# Fitting an antibody to a HigA antitoxin

How do you grip a surface where oily side chains sit right beside negative charges? Covering the oily parts frees them from water, but covering a carboxylate is costly unless it gets a polar partner. That is the problem posed by this largely helical site on the HigA family addiction module antitoxin from Ruminococcus flavefaciens.

Target sequence: MNEHIQFHPGYYLQEIIVDMNITVEEFSEITKINKEEINSILDGKIPVNADISKKLSDALCLSEELWLNLQKHYDEFVHNER

Starting antibody Fv: VH: QVQLVQSGAEVKKPGSSVKVSCKASGGNILSYLISWVRQAPGQGLEWMGWIMGALGKTNYAQKFQGRVIITADESSNTAYMELNSLKSEDTAVYYCAKNPDEKTSSGRPVPTRALGIWGQGTMVTVSS VL: DIVLTQTPLSLPVSLGDQASISCRSSQSLLHSDGNTYLHWYLQKPGQSPKLLIYKVSNRASGVPDRFSGSGSGTDFTLKISRVEAEDLGVYFCSQSVQGYQATFGAGTKLELK

HC and LC mark the antibody's heavy and light chains, each numbered sequentially. The starting design pairs HC Lys57 with target Asp19, hydrogen-bonds LC Tyr100 to target Glu15, and sets HC Leu55 against a hydrophobic patch. All structures and effects here are computed predictions, plausible but untested by experiment.

Variant 1. Tighter or looser binding after HC K57R + HC P109L? Result: much tighter, by prediction. In CDR-H2, arginine keeps lysine's salt bridge to target Asp19. In CDR-H3, leucine rests on target Phe7, where proline lay against Tyr11. The antibody shifts, giving up some contacts while HC Asp101 gains packing and a hydrogen bond with target Tyr11. Removing proline may let the loop fit these aromatic rings better, though neither mutation can be credited alone. Both carry forward as the running best.

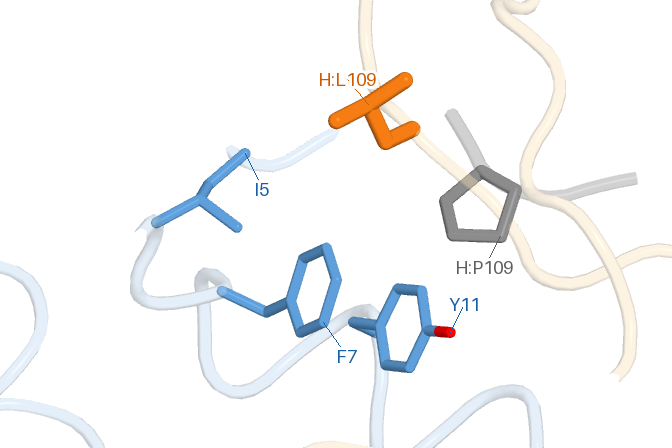
HC P109L near target Ile5, Phe7 and Tyr11, with the old side chain gray, the new one orange and target residues blue. Here and below, any dashes link polar atoms that lie close in one sampled model; the text counts only contacts that most of the models share.

Variant 2. Does HC M52L + LC Y100F make the antibody stick better to the target? Result: no, predicted binding is far worse. HC Leu52 keeps methionine's contact with target Glu15 and adds Tyr12, while LC Phe100 covers target Glu15 and Val18 as tyrosine does. These contacts do not explain the drop, though methionine's flexibility or tyrosine's hydroxyl may suit the acidic neighborhood.

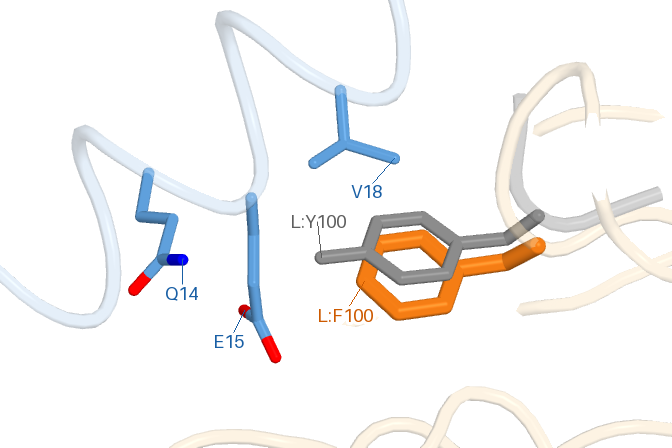
LC Y100F beside target Gln14, Glu15 and Val18.

Variant 3. Does HC M52R + LC Y100Q reduce affinity for the target? Result: yes, computed affinity falls sharply. HC Arg52 turns a packing contact with target Glu15 into a salt bridge, but LC Gln100 loses the ring's hold on Glu15 and Val18. Target Asp19 also switches partners, from HC Arg57 to HC Arg113. The new charge pairs apparently cannot repay what is lost.

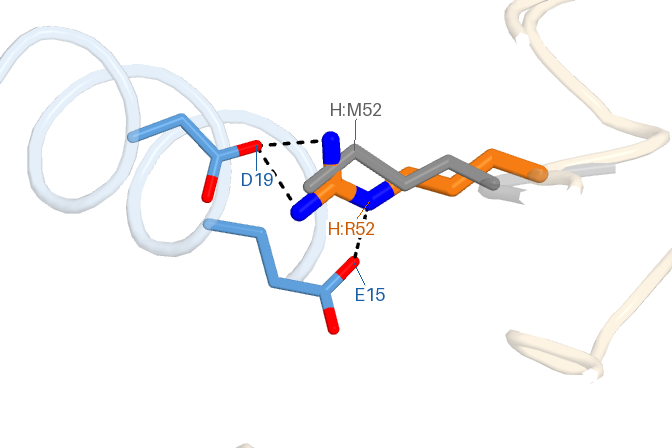
HC M52R with target Glu15 and Asp19.

Variant 4. Good or bad for binding: LC Q98H + LC G99N? Result: very bad, the prediction says. Both original CDR-L3 residues graze target Val18, and the glutamine also brushes Asn21. The variant cannot be placed reliably on the target, so its contacts are unknown. One possibility is that the loop needs glycine's backbone freedom.

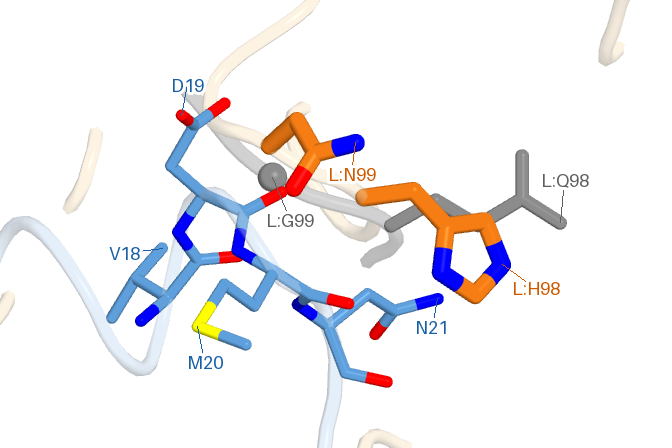
LC Q98H + LC G99N laid onto the earlier design's pose, near target Val18, Asp19, Met20 and Asn21.

Variant 5. Which direction does affinity move with HC P111K? Result: steeply downward in the model. This CDR-H3 proline sits against target Tyr11 and Glu15, whereas lysine lies farther along the helix, on Gln14 and Val18. HC Asp101 loses its packing and hydrogen bond with target Tyr11, suggesting that the rigid proline helps position the loop.

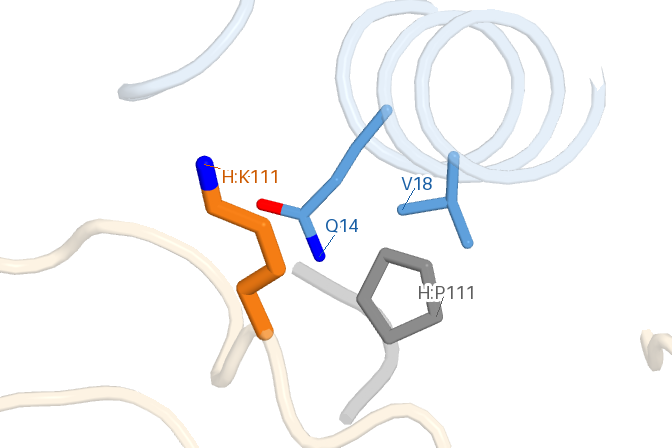
HC P111K near target Gln14 and Val18, with the old binder laid onto the new pose.

Variant 6. Tighter or looser binding after LC Y100R? Result: it is expected to be far looser. Tyrosine covers target Glu15 and Val18, but arginine only skims Asp19. The antibody moves, and HC Asp101 lets go of target Tyr11. Even among acids, a positive charge seems a poor substitute for a well-seated ring.

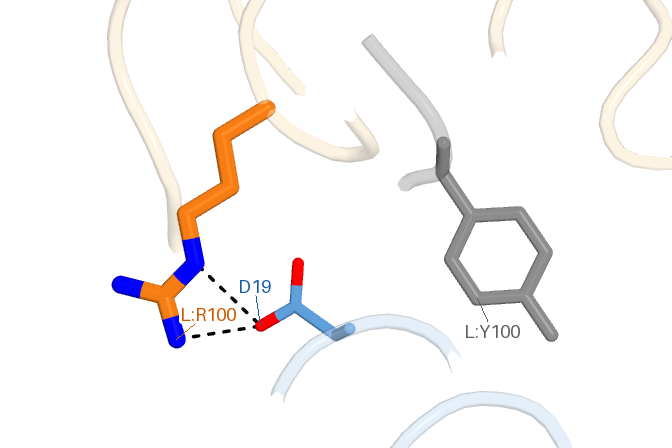
LC Y100R near target Asp19, with the old binder laid onto the new pose.

Variant 7. Would HC S31V + HC R113A help the antibody stick? Result: no, modelled binding is much worse. Beforehand, HC Ser31 in CDR-H1 touches target Phe7, and HC Arg113 in CDR-H3 leans on target Val18. No dependable pose emerges afterward. Alanine probably cannot reach as far, and valine may crowd serine's spot, but the two effects cannot be separated.

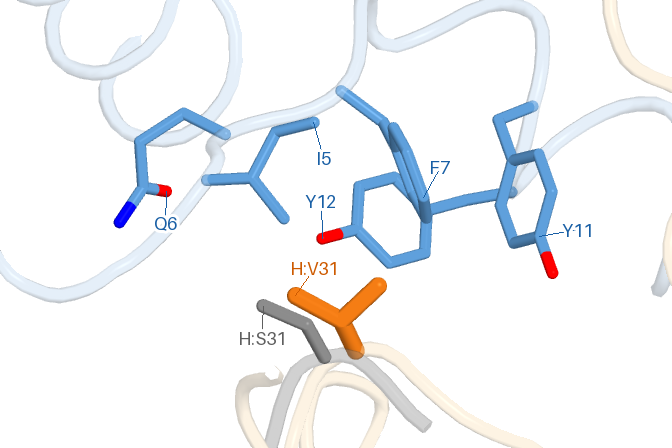
HC S31V among target Ile5, Gln6, Phe7, Tyr11 and Tyr12.

Variant 8. Does HC L55F reduce affinity? Result: yes, a large loss is predicted. The CDR-H2 leucine nestles against target Tyr12 and Ile16, while the phenylalanine variant's placement is uncertain. Both side chains are hydrophobic, so the trouble may be the ring's size and flat shape.

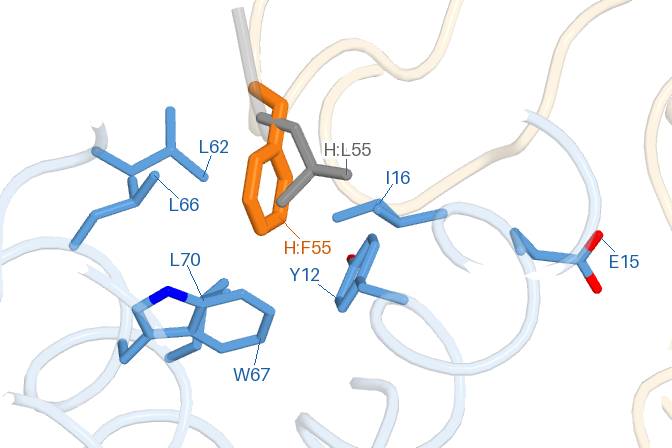
HC L55F with target Tyr12, Glu15, Ile16, Leu62, Leu66, Trp67 and Leu70.

Variant 9. Good or bad for binding: HC M52Y + HC R113I? Result: bad, by a wide computed margin. The original methionine contacts target Glu15 and the arginine contacts target Val18, but the new complex is too uncertain to read. Both mutations replace flexible chains with stiffer shapes, which may fit the helix less easily.

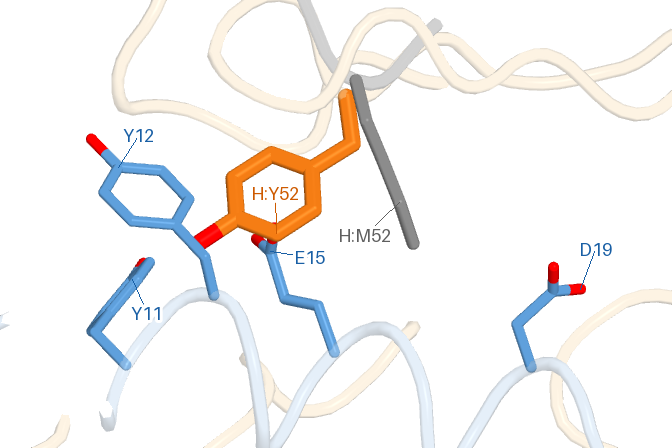
HC M52Y laid onto the earlier design's pose, near target Tyr11, Tyr12, Glu15 and Asp19.

Variant 10. Which way does affinity move with HC G27W + LC G99W? Result: far downward, by prediction. HC Gly27 just reaches target His4, and LC Gly99 just reaches target Val18. With tryptophans there, no trustworthy arrangement appears. A lightly contacting glycine does not necessarily have room for a large ring.

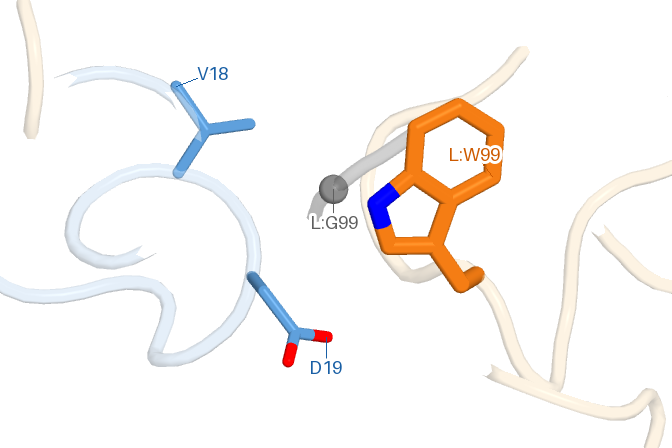
LC G99W laid onto the earlier design's pose, beside target Val18 and Asp19.

Variant 11. Tighter or looser binding after HC V110Q? Result: much looser in the model. This CDR-H3 valine only brushes target Tyr11, and glutamine brushes Tyr11 and Gln14, so contacts explain little. Perhaps valine's compact shape, branched next to the backbone, supports the loop's conformation.

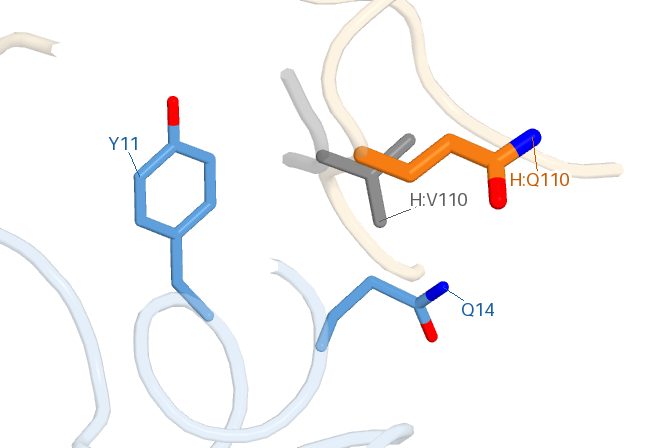
HC V110Q near target Tyr11 and Gln14.

Variant 12. Does HC A54Q + HC N59S make the antibody stick better? Result: yes, predicted binding improves. In CDR-H2, HC Gln54 keeps alanine's contact with target Tyr12 and extends to Leu70. HC Ser59 gives up asparagine's faint contact with target Asp19. Glutamine's longer reach is a plausible cause, although serine may contribute too. Both mutations join the running best.

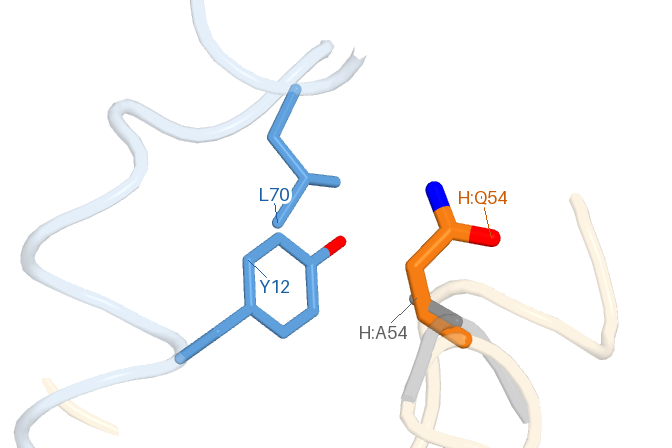
HC A54Q with target Tyr12 and Leu70.

Variant 13. Does LC G99N reduce affinity? Result: yes, expected affinity drops greatly. Glycine lies at the edge of target Val18, and the asparagine variant has no reliable placement. Unlike variant 4, this isolates the mutation, strengthening the inference that the position needs glycine's small size or flexibility.

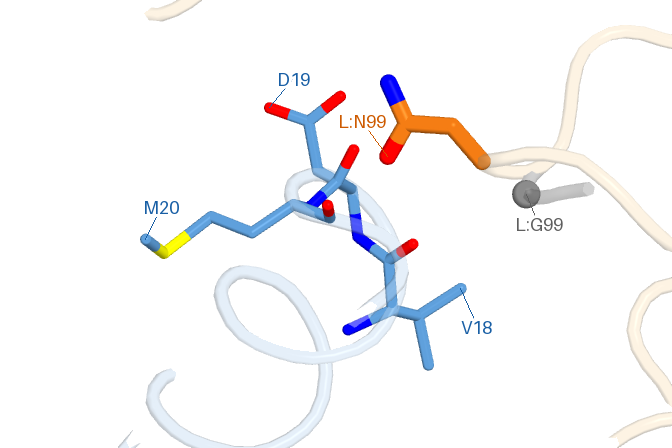
LC G99N laid onto the earlier design's pose, near target Val18, Asp19 and Met20.

Variant 14. Good or bad for binding: HC G27R + HC L33H? Result: very bad, as computed. In CDR-H1, arginine meets target Ile5, where glycine grazed His4. Histidine turns leucine's marginal contact with target Glu15 into packing and a hydrogen bond, and also reaches Tyr12. However, HC Ser31 leaves target Phe7. That loss, or the cost of burying polar groups, may outweigh the additions.

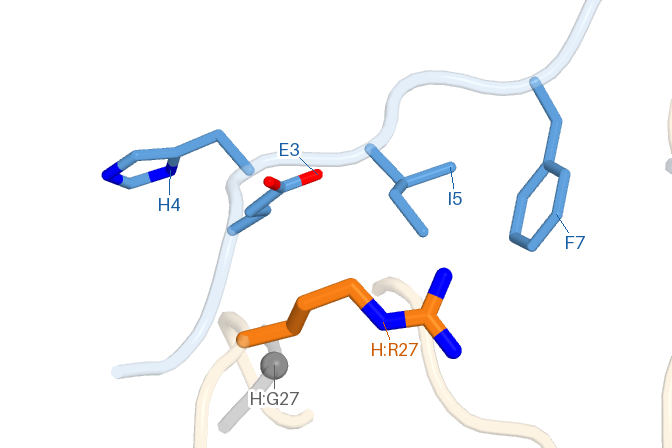
HC G27R near target Glu3, His4, Ile5 and Phe7.

Variant 15. Which direction does affinity move with HC R57K + LC Y100R? Result: a long way down, the model predicts. HC Lys57 rests on target Ile16 instead of pairing with Asp19, and LC Arg100 leaves target Glu15 and Val18 without finding a steady partner. The antibody shifts, losing contacts with target Phe7 and Tyr11. Since LC Y100R already fares poorly alone, lysine's share is unclear.

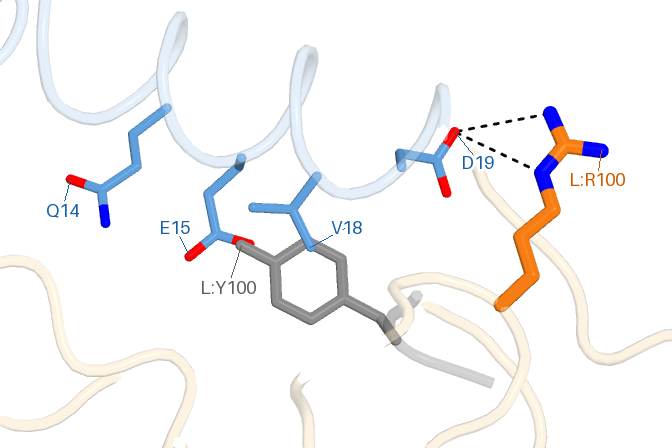
LC Y100R with target Gln14, Glu15, Val18 and Asp19.

Variant 16. Tighter or looser binding after HC V110T? Result: tighter, by prediction. Threonine, like valine, only skims target Tyr11 and Gln14. The gains appear elsewhere in CDR-H3, where HC Thr104 hydrogen-bonds to the backbone of target Asp43 and HC Ser105 bonds to the same residue. Threonine keeps the branching that glutamine lacks and adds a hydroxyl, which may settle the loop more favorably. The mutation joins the running best.

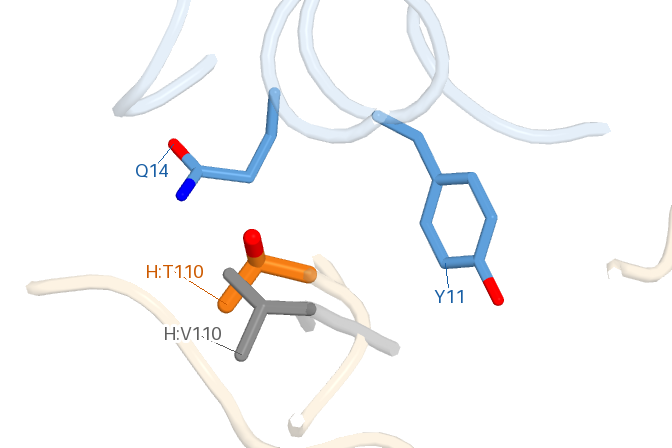
HC V110T near target Tyr11 and Gln14.

Variant 17. Does HC L55F make this updated antibody stick better? Result: no, computed binding is far worse. Leucine contacts target Tyr12 and Ile16, while phenylalanine trades Ile16 for Leu62, Leu66, Trp67 and Leu70. The antibody shifts, HC Ser31 and HC Tyr32 leave target Phe7, and HC Thr104 loses its hydrogen bond to target Asp43. The ring seems to gain local packing at the expense of the wider fit.

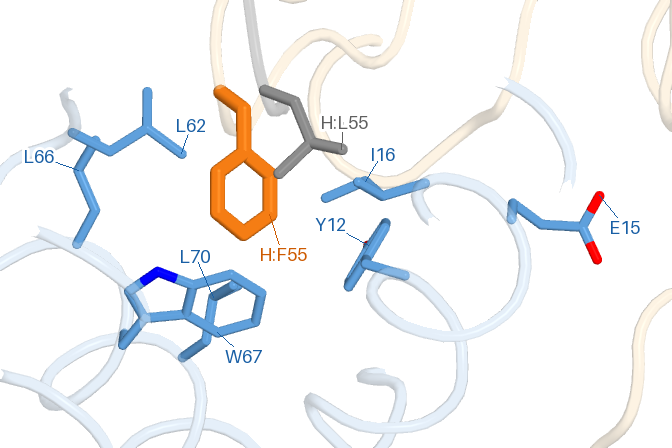
HC L55F among target Tyr12, Glu15, Ile16, Leu62, Leu66, Trp67 and Leu70.

The best design overall is variant 16, carrying HC A54Q + HC K57R + HC N59S + HC P109L + HC V110T. It is predicted to bind far better than the start, with a confidently modelled interface.

Final sequence: VH: QVQLVQSGAEVKKPGSSVKVSCKASGGNILSYLISWVRQAPGQGLEWMGWIMGQLGRTSYAQKFQGRVIITADESSNTAYMELNSLKSEDTAVYYCAKNPDEKTSSGRLTPTRALGIWGQGTMVTVSS VL: DIVLTQTPLSLPVSLGDQASISCRSSQSLLHSDGNTYLHWYLQKPGQSPKLLIYKVSNRASGVPDRFSGSGSGTDFTLKISRVEAEDLGVYFCSQSVQGYQATFGAGTKLELK

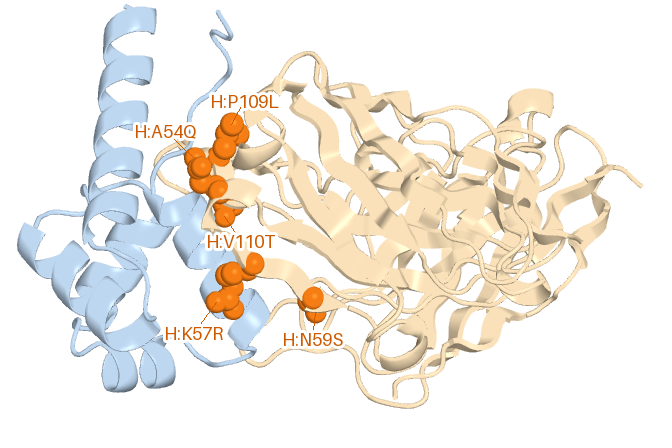
The final complex, with the target pale blue, the binder pale orange and side chains that differ from the start as orange spheres.

What does this target want? On its aromatic and oily surfaces, the predictions favor moderately sized side chains: HC Leu109 on target Ile5 and Phe7, HC Leu55 on target Tyr12 and Ile16, and HC Gln54 reaching target Leu70. HC Ser31 and HC Tyr32 help cover Phe7. Along the acidic stretch, they favor a positive HC Arg57 at target Asp19, a flexible HC Met52 at target Glu15, the ring of LC Tyr100 across Glu15 and Val18, and a long HC Arg113 at Val18. Several of these preferences rest only on paired mutations.

The predictions also favor residues that probably shape the loops: glycine at LC 99, proline at HC 111 and a small, branched threonine at HC 110. With these in place, HC Asp101 hydrogen-bonds to target Tyr11, and HC Thr104, Ser105 and Ser106 bond to target Asp43.

They argue against a bulky ring at HC 55, long side chains at HC 110 or 111, and trading LC Tyr100 for a charge. On this surface, an added contact is seldom predicted to pay if it dislodges those already in place.